User: The target is the copper amine oxidase-like N-terminal domain-containing protein from Fervidicola ferrireducens.

Target sequence: MGSQSARVKGKNITLPVSPMIVNKRAMIPVRLAGEALGLDVKWDSKNRMLAVSRESVSAVLKLNSPFMVKSPGGWVDLGVGPALKGGILFVPANFFKEMGFNVRWDSKLKTIEIF

Starting antibody Fv, numbered sequentially along each chain: VH: QVQLQQSDAELVKPGASVKISCKASGYYFRYLHLHWVKQKPEQGLEWIGYIKQFIDKIKYNEKFKGKATLTADKSSSTAYMQLNSLTSEDSAVYFCKMAGGDYWGQGTTLTVSS VL: DIVMTQSQKFMSTSLGNRVSVTCKASQNLNKNLAWFQQKPGQSPKTLIYSASTRSSGVPDRFTGSGSGTDFTLTINNVQSEDLAEYFCQQYYKSPVTFGGGTKLEIK

The two are predicted to dock like this:
Amino acid sequence: MGSQSARVKGKNITLPVSPMIVNKRAMIPVRLAGEALGLDVKWDSKNRMLAVSRESVSAVLKLNSPFMVKSPGGWVDLGVGPALKGGILFVPANFFKEMGFNVRWDSKLKTIEIF
Amino acid sequence: QVQLQQSDAELVKPGASVKISCKASGYYFRYLHLHWVKQKPEQGLEWIGYIKQFIDKIKYNEKFKGKATLTADKSSSTAYMQLNSLTSEDSAVYFCKMAGGDYWGQGTTLTVSS
Amino acid sequence: DIVMTQSQKFMSTSLGNRVSVTCKASQNLNKNLAWFQQKPGQSPKTLIYSASTRSSGVPDRFTGSGSGTDFTLTINNVQSEDLAEYFCQQYYKSPVTFGGGTKLEIK
């Protein structure tokens, strides 16, 4: 796969040591990208629940479940759920679209832009 | 799937305080924001703030800081809003609102009258 | 604060017609815009979120559209039960703000 990067609010983020493609979806470190975007990100390890919010938008996802419960919105099928690898929690890139960001593939730079 | 049941209407005197409750059904209460909204007939809707229990995050509309205090009890899945130093300007219908289908409570009418 | 403007306070239409309710934001919201319906004596109900996505159980005669700062709720084939007030709401930036509302009457 080669190395991949993502641009978050104009900054390059180097993905962790391996390409993160799950079910043909780019997987993004949620805390790293979230902090760059101003998201509140909390992991409930006991219940295996990821809680995220931005301004008035809030969401919860269960590890390995493709379903996101979101406000506003309700139930959203992301196609792939959060995954834990090497101690890092990943989400599919369309998660950020559901949190109100624009998500774009830049074919020239071979990067995912989130803004 | 989520239902929000608010406490009954209140009639109170100026200067008093009132505590309005909003009980949520369902597992997601502590992970999502619960919002409070004020509605007056001629002045529309105003957002008061939200509470998200899991991360102990409370955000107030600056207009309501000092007027409203948001709290919650995770064990009973109940959110509370206390309104202090009531005046006739606080007479309104107050709604709680939570995600999981964008559910709204039924509203609690507050009448502040001498 | 982001100001939400619904310039028409009242609208009147006939059964079966198409009506459009407009909402203008004082700054770009991306897609962080919702539409609510409130019937007399009832709590609001969400119709549209993310500018154009219908909430569960909402008839497809309700559609949302918009770009930049201009948003539209369109009701096709208006039914008698659509007698209500319609509000837009931005959730892009705190504080959350609402439009002033548009009351729809059915002749």

Advisor: All structures and outcomes here come from a structural model, so they are plausible predictions that no measurement has confirmed.

User: What does the first candidate, heavy I55F in CDR-H2, do?

Advisor: It is predicted to improve binding and becomes the running best. The isoleucine touches only target D40 and K42, whereas the phenylalanine also reaches V41, A51, V52 and S53. Its broad ring probably helps by covering neighbouring strands at once. Nearby, heavy K52 gains a salt bridge to target D40, though heavy H33 and Y50 each lose a hydrogen bond.

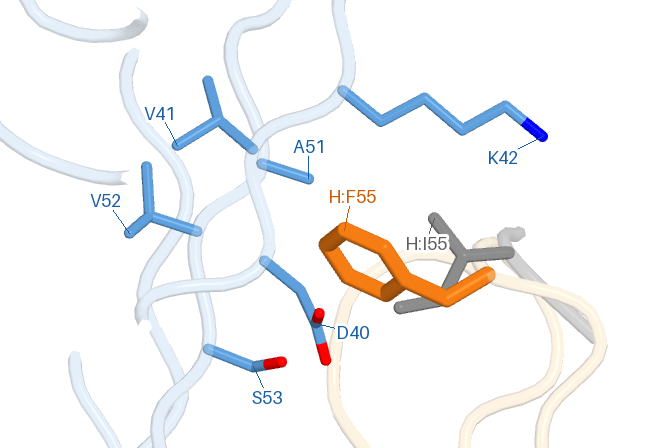
Heavy I55F against target D40 to K42 and A51 to S53, with the old side chain gray, the new one orange and the target blue. The close-ups each come from a single predicted structure, whose polar contacts are dashed; the text follows the consensus of the predictions, so the two can differ.

User: With that carried forward, what about heavy Y31I, heavy K57N and light S94H?

Advisor: Computed binding goes down, so the running best stands. Heavy Y31, in CDR-H1, hydrogen bonds to target D44 and N47 and lies against M49, A51 and V60; isoleucine retains only V60. Heavy N57 gives up a salt bridge to target D40. Light H94 still bonds to target E55 and adds S56, so the heavy mutations are the likelier causes.

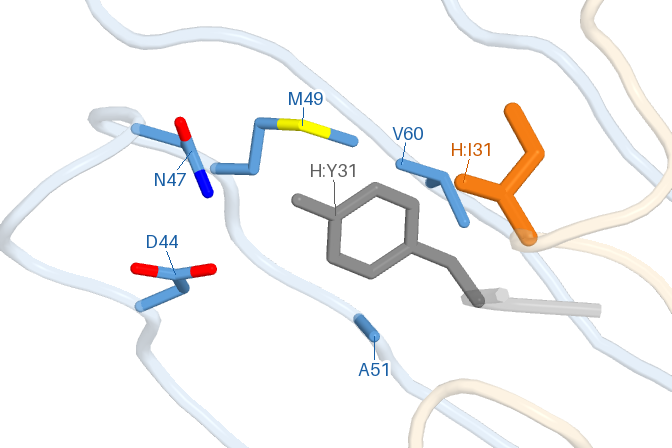
Heavy Y31I with target D44, N47, M49, A51 and V60.

User: How does heavy Y31G fare with light N32F and Y49K?

Advisor: Predicted affinity decreases sharply, and the candidate is dropped. The model cannot place this antibody reliably, so its contacts are unknown. Glycine removes the whole heavy 31 side chain, and lysine replaces a framework ring resting on target P72 and G73. Either could matter, as could the added bulk at light 32, in CDR-L1 near target R54.

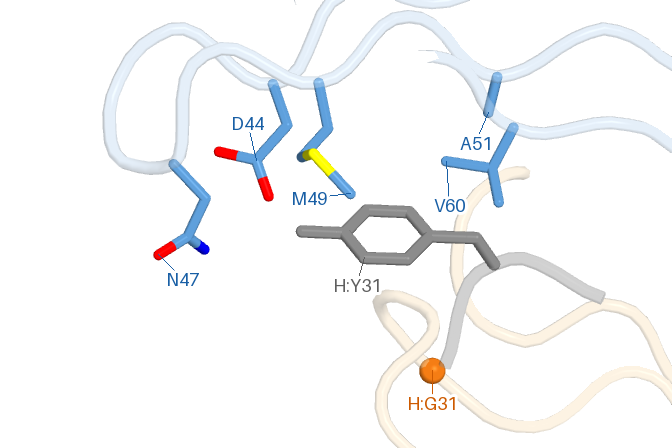
Heavy Y31G laid onto the earlier design's pose, beside target D44, N47, M49, A51 and V60.

User: And heavy Y28F, L32A and F55P?

Advisor: Together they are predicted to impair binding and are not kept. Heavy F28 holds target V60 and V69 but loses M49 and W75. Alanine at heavy 32 hardly reaches target S58, where leucine meets both S58 and A59. Proline at heavy 55 touches only target K42, and heavy F54 loses its backbone bond to that residue. Reduced coverage of the strands is a plausible cause.

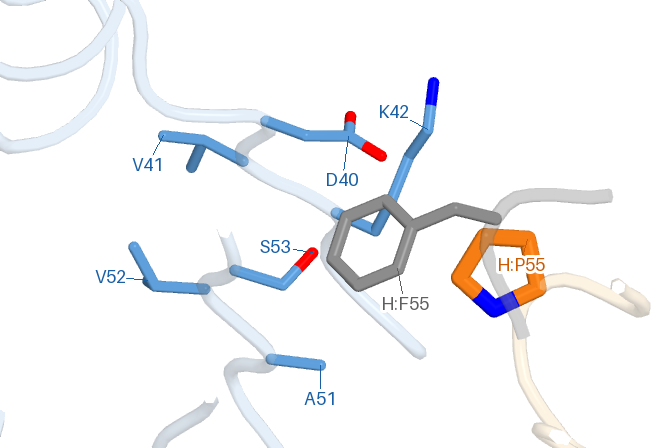
Heavy F55P with target D40 to K42 and A51 to S53.

User: What comes of heavy H35F, heavy G100L and light Y91F?

Advisor: Computed binding is about the same, and the running best stays. Heavy F35 still meets target S56, and light F91 keeps V57 and P72 without a hydroxyl. Heavy L100, in CDR-H3, newly reaches target S58, A59 and V60, but heavy L32 loses S58 and A59. One leucine may simply be taking over from the other.

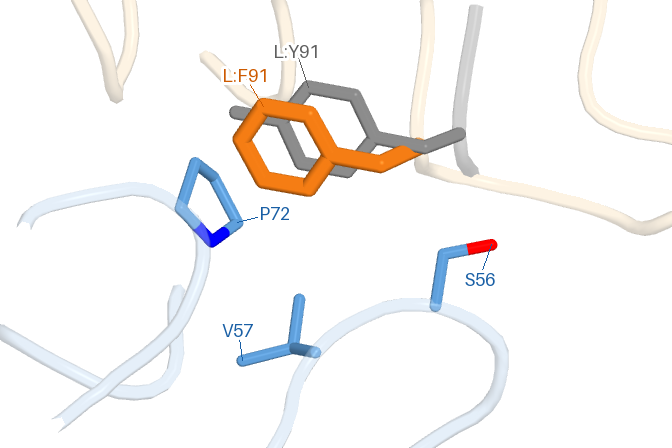
Light Y91F beside target S56, V57 and P72.

User: What about heavy R30T, heavy G100Y and light Y49R?

Advisor: Predicted affinity decreases, so these are set aside. Heavy T30 loses the arginine's faint contact with target N47, light R49 keeps G73 but loses P72, and heavy Y28 slips off M49. Heavy Y100 does reach target V69. These modest shifts do not single out a cause.

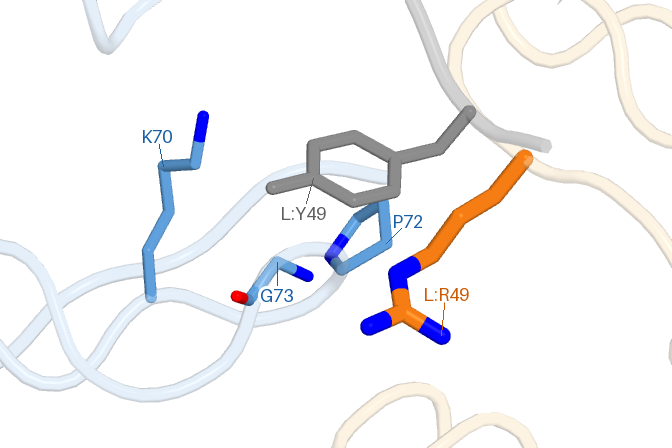
Light Y49R near target K70, P72 and G73.

User: Does light Y91H alone make a difference?

Advisor: Predicted affinity is essentially unchanged, and the tyrosine stays. Histidine at this CDR-L3 position keeps target P72 while letting go of V57. The V57 contact therefore seems dispensable, and a smaller ring appears sufficient.

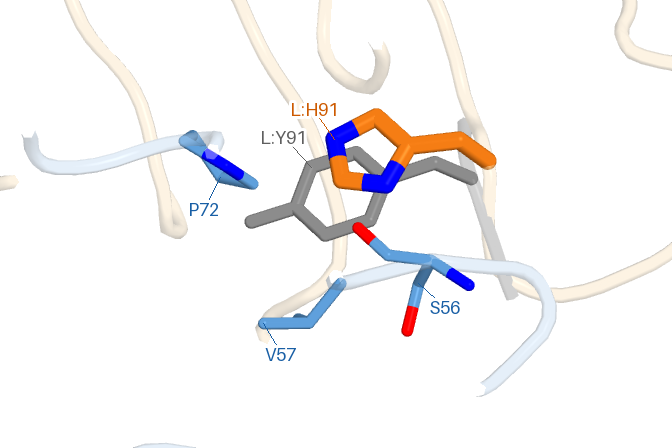
Light Y91H with target S56, V57 and P72.

User: What happens with heavy H33K?

Advisor: Computed binding goes up, making this the new running best. The histidine rests against target S56 and S58, while the lysine hydrogen bonds to the backbone of R54 and E55. A long, flexible side chain ending in a positive charge probably suits the carbonyl oxygens where this strand turns into a loop. Light S94 also gains a backbone bond to target E55.

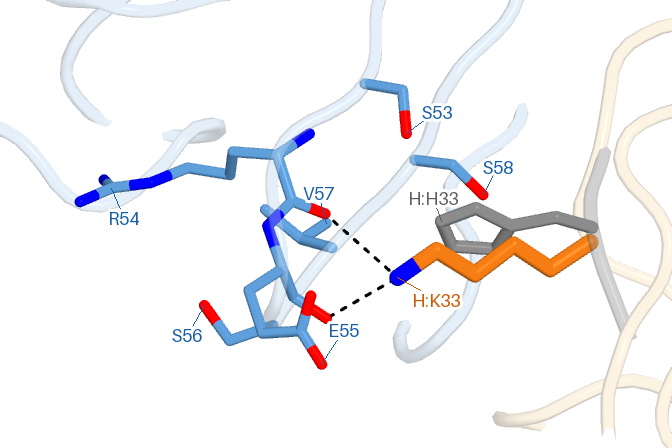
Heavy H33K beside the target stretch from S53 to S58.

User: Building on that, what do heavy L32I, light Y92I and light S94Y do?

Advisor: They are predicted to impair binding greatly and are discarded. Heavy I32 keeps target V60 and gains S71, but leaves S58 and A59. Light Y94 loses the serine's hydrogen bonds to target E55, and light I92 loses only a marginal contact. Heavy F54 and F55 also shed some strand contacts, suggesting a disturbance across the interface.

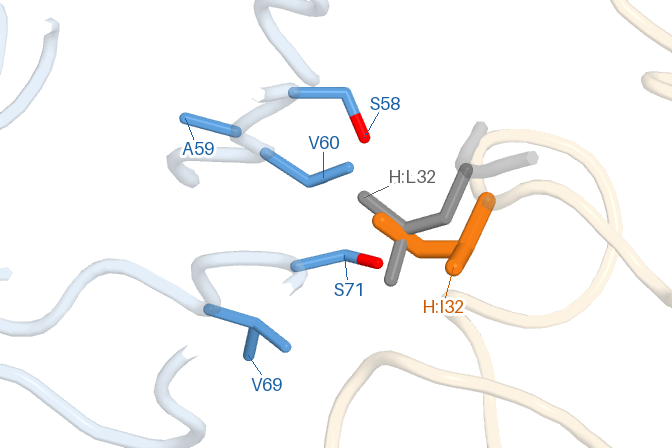
Heavy L32I with target S58, A59, V60, V69 and S71.

User: How about heavy Y31W?

Advisor: Computed binding holds level, so the running best keeps its tyrosine. Tryptophan still hydrogen bonds to target D44 and covers M49, A51 and V60, though it touches N47 without bonding to it. Both residues offer a large ring with a hydrogen bond donor, which may be what this site needs.

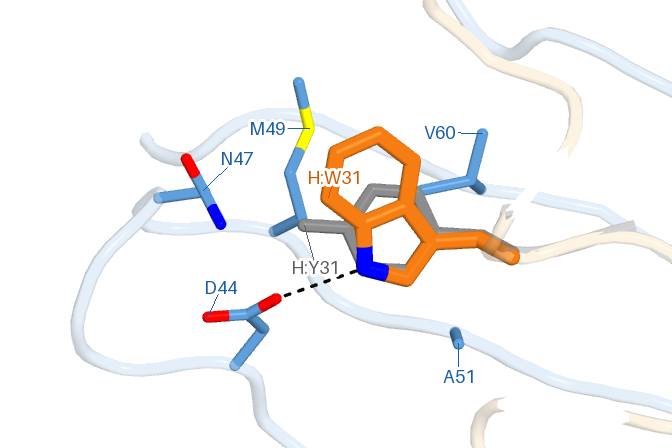
Heavy Y31W among target D44, N47, M49, A51 and V60.

User: And light K93R?

Advisor: It is predicted to leave binding much as it is and is not adopted. The lysine only grazes target E55, and arginine makes no lasting contact, so this position seems to contribute little.

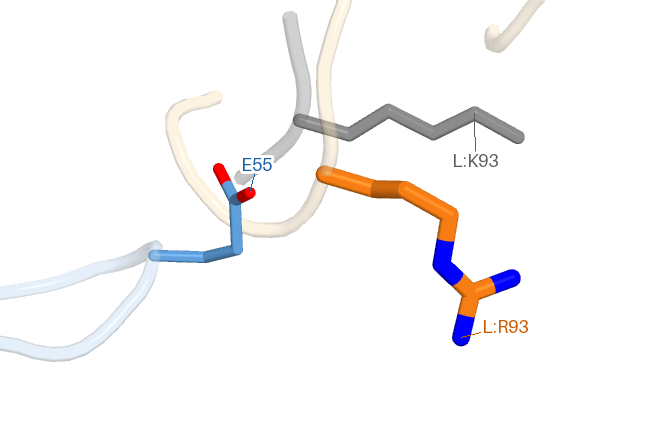
Light K93R near target E55.

User: What does heavy K59N do?

Advisor: Predicted affinity hardly moves, and the lysine remains. Asparagine gives up a salt bridge to target E55 and only brushes it. That bridge may be worth little because charged partners on a protein surface also interact well with water.

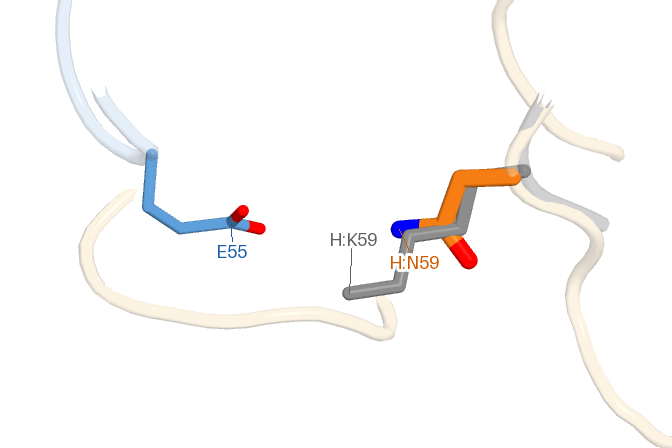
Heavy K59N beside target E55.

User: What about heavy Y27S, heavy F54Y and light S94L?

Advisor: Computed binding goes down, and none is carried forward. Heavy S27 largely leaves target M49. Heavy Y54 keeps target K42 and D44 but loses W43, A51 and the backbone bond to K42, perhaps because its hydroxyl shifts the ring. Light L94 no longer bonds to target E55. Any of these losses could contribute.

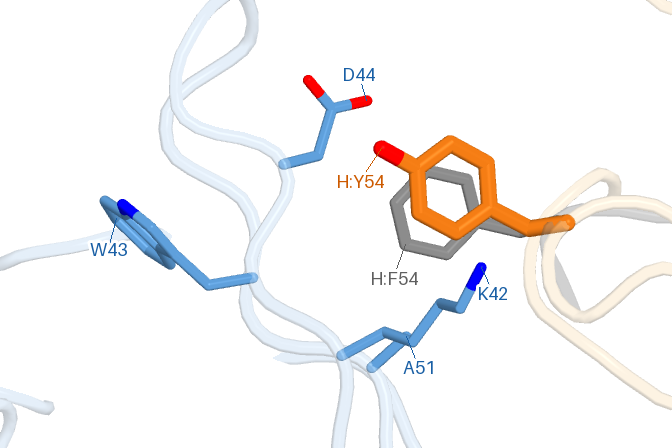
Heavy F54Y against target K42, W43, D44 and A51.

User: How do heavy L32F, K52I and A99G fare?

Advisor: Predicted affinity increases, and this candidate becomes the running best. Heavy F32 keeps target S58, A59 and V60 and extends to V69 and S71, while heavy R30 gains a salt bridge to D44. Heavy I52 gives up the lysine's bonds to target D40 and S53, and heavy G99 loses a backbone bond to S71. The ring's wider coverage of a partly hydrophobic patch is a tempting explanation, but no candidate isolates it.

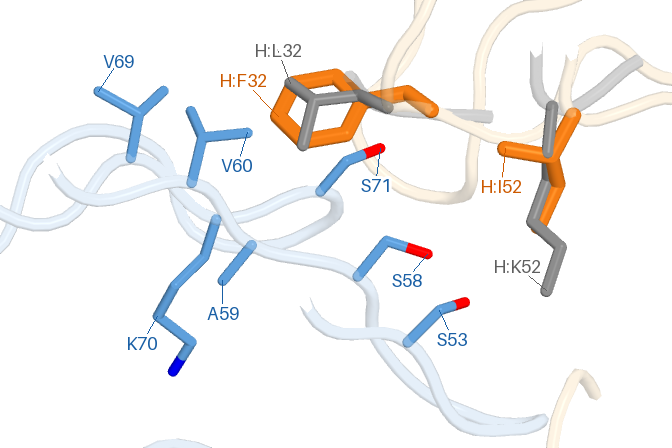
Heavy L32F and K52I with target S53, S58 to V60 and V69 to S71.

User: From there, what does heavy R30K do?

Advisor: There is no appreciable change in computed binding, so arginine stays. Lysine forms the same salt bridge to target D44, suggesting that either positive side chain serves.

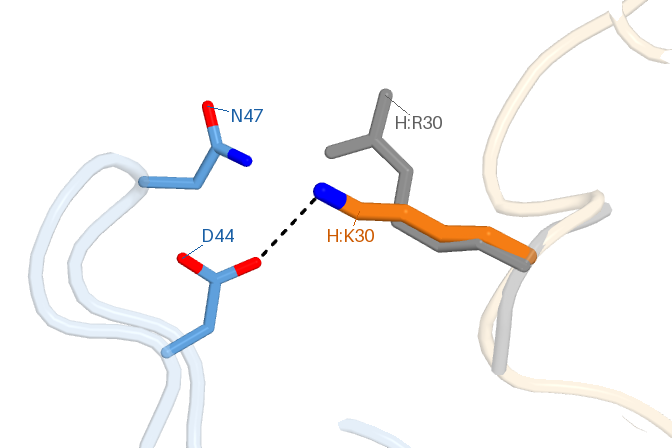
Heavy R30K near target D44 and N47.

User: And light N32Y?

Advisor: Predicted affinity stays about level, leaving the running best in place. Tyrosine settles against target S56, which asparagine scarcely reaches. Covering a small polar loop residue probably offers little reward.

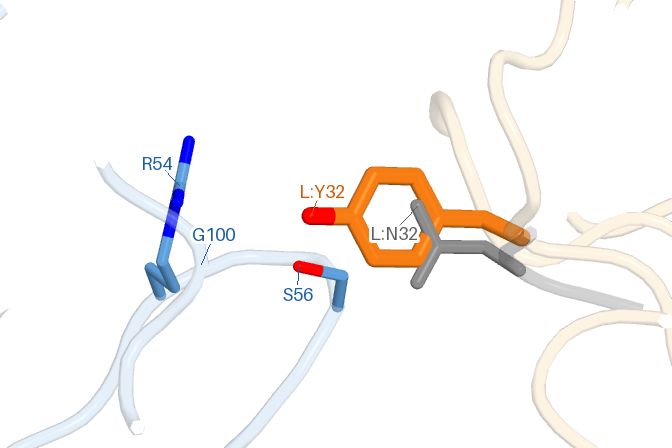
Light N32Y beside target R54 and S56.

User: What comes of heavy Y27R, light Y49G and light Y92K?

Advisor: The set is predicted to have little effect on binding and is not kept. Heavy R27 leaves target M49, light G49 leaves P72 and G73, and light K92 only skims E55 and S56. These tyrosines therefore look dispensable here, which cautions against blaming earlier declines on the lost rings at heavy 27 or light 49.

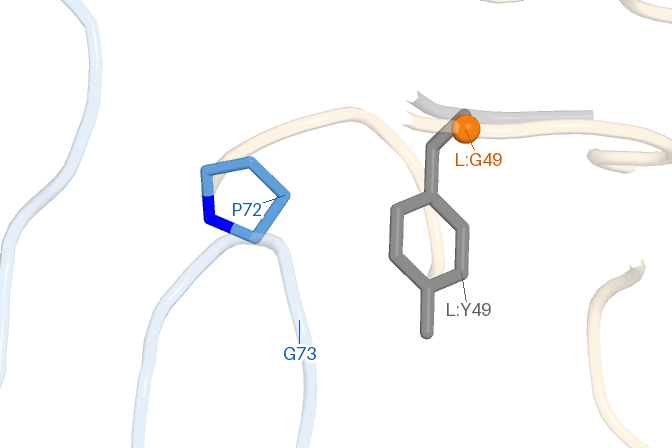
Light Y49G with target P72 and G73.

User: What about light Y92D?

Advisor: Computed binding is much the same, and the tyrosine stays. Both residues make only glancing contact with target E55, so the added negative charge is probably too peripheral to matter.

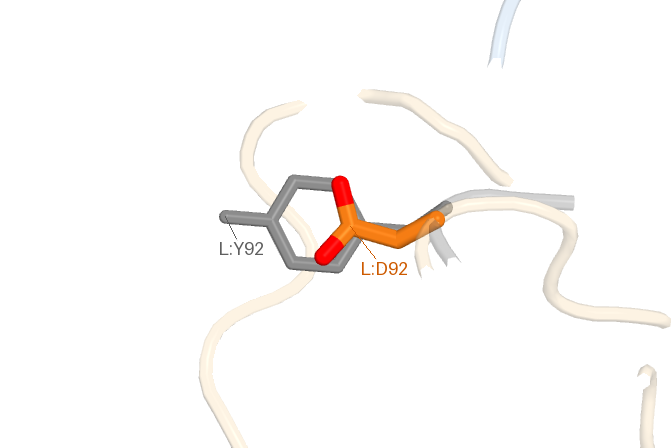
Light Y92D, with no target residue close enough to be drawn.

User: Which design is best overall, and what does this target want from a binder?

Advisor: The best carries heavy L32F, H33K, K52I, I55F and A99G with the original light chain. It is predicted to bind far better than the start, with a confidently modelled interface.

Final sequence: VH: QVQLQQSDAELVKPGASVKISCKASGYYFRYFKLHWVKQKPEQGLEWIGYIIQFFDKIKYNEKFKGKATLTADKSSSTAYMQLNSLTSEDSAVYFCKMGGGDYWGQGTTLTVSS VL: DIVMTQSQKFMSTSLGNRVSVTCKASQNLNKNLAWFQQKPGQSPKTLIYSASTRSSGVPDRFTGSGSGTDFTLTINNVQSEDLAEYFCQQYYKSPVTFGGGTKLEIK

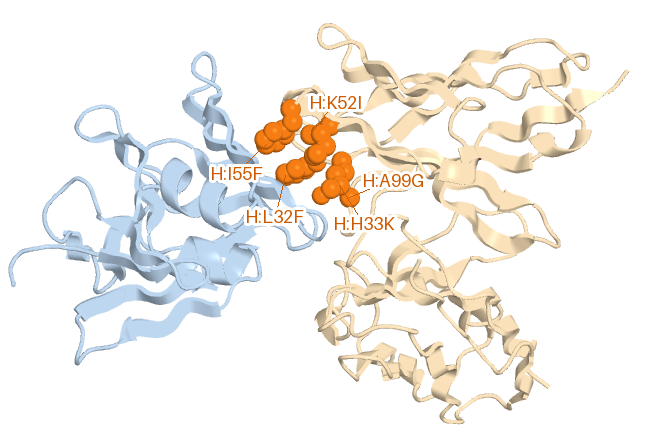
The whole final complex, with the target pale blue, the binder pale orange and side chains that differ from the start as orange spheres.

The predictions favor aromatic coverage of the target's strands by CDR-H1 and CDR-H2. Phenylalanine at heavy 55 spans target D40 to K42 and A51 to S53, with heavy F54 alongside at K42 to D44. Heavy 31 suits tyrosine or tryptophan, bonding to target D44 while covering M49, A51 and V60. Heavy Y28 and F32 share target V60 and V69, though the support for F32 comes from a combined mutation.

Among polar contacts, the predictions favor lysine at heavy 33, reaching the backbone of target R54 and E55. The best design also has light S94 bonded to target E55, a positive residue at heavy 30 paired with D44, and heavy K57 paired with D40. Heavy 27 and 59 and light 32 and 91 to 93 each tolerate some substitution without predicted gain.

The predictions argue against shrinking heavy 31, 32 or 55, putting isoleucine at heavy 32 or tyrosine at heavy 54, enlarging light 94, or placing a positive charge at light 49. Each of those appears only alongside other mutations, so its individual cost remains uncertain.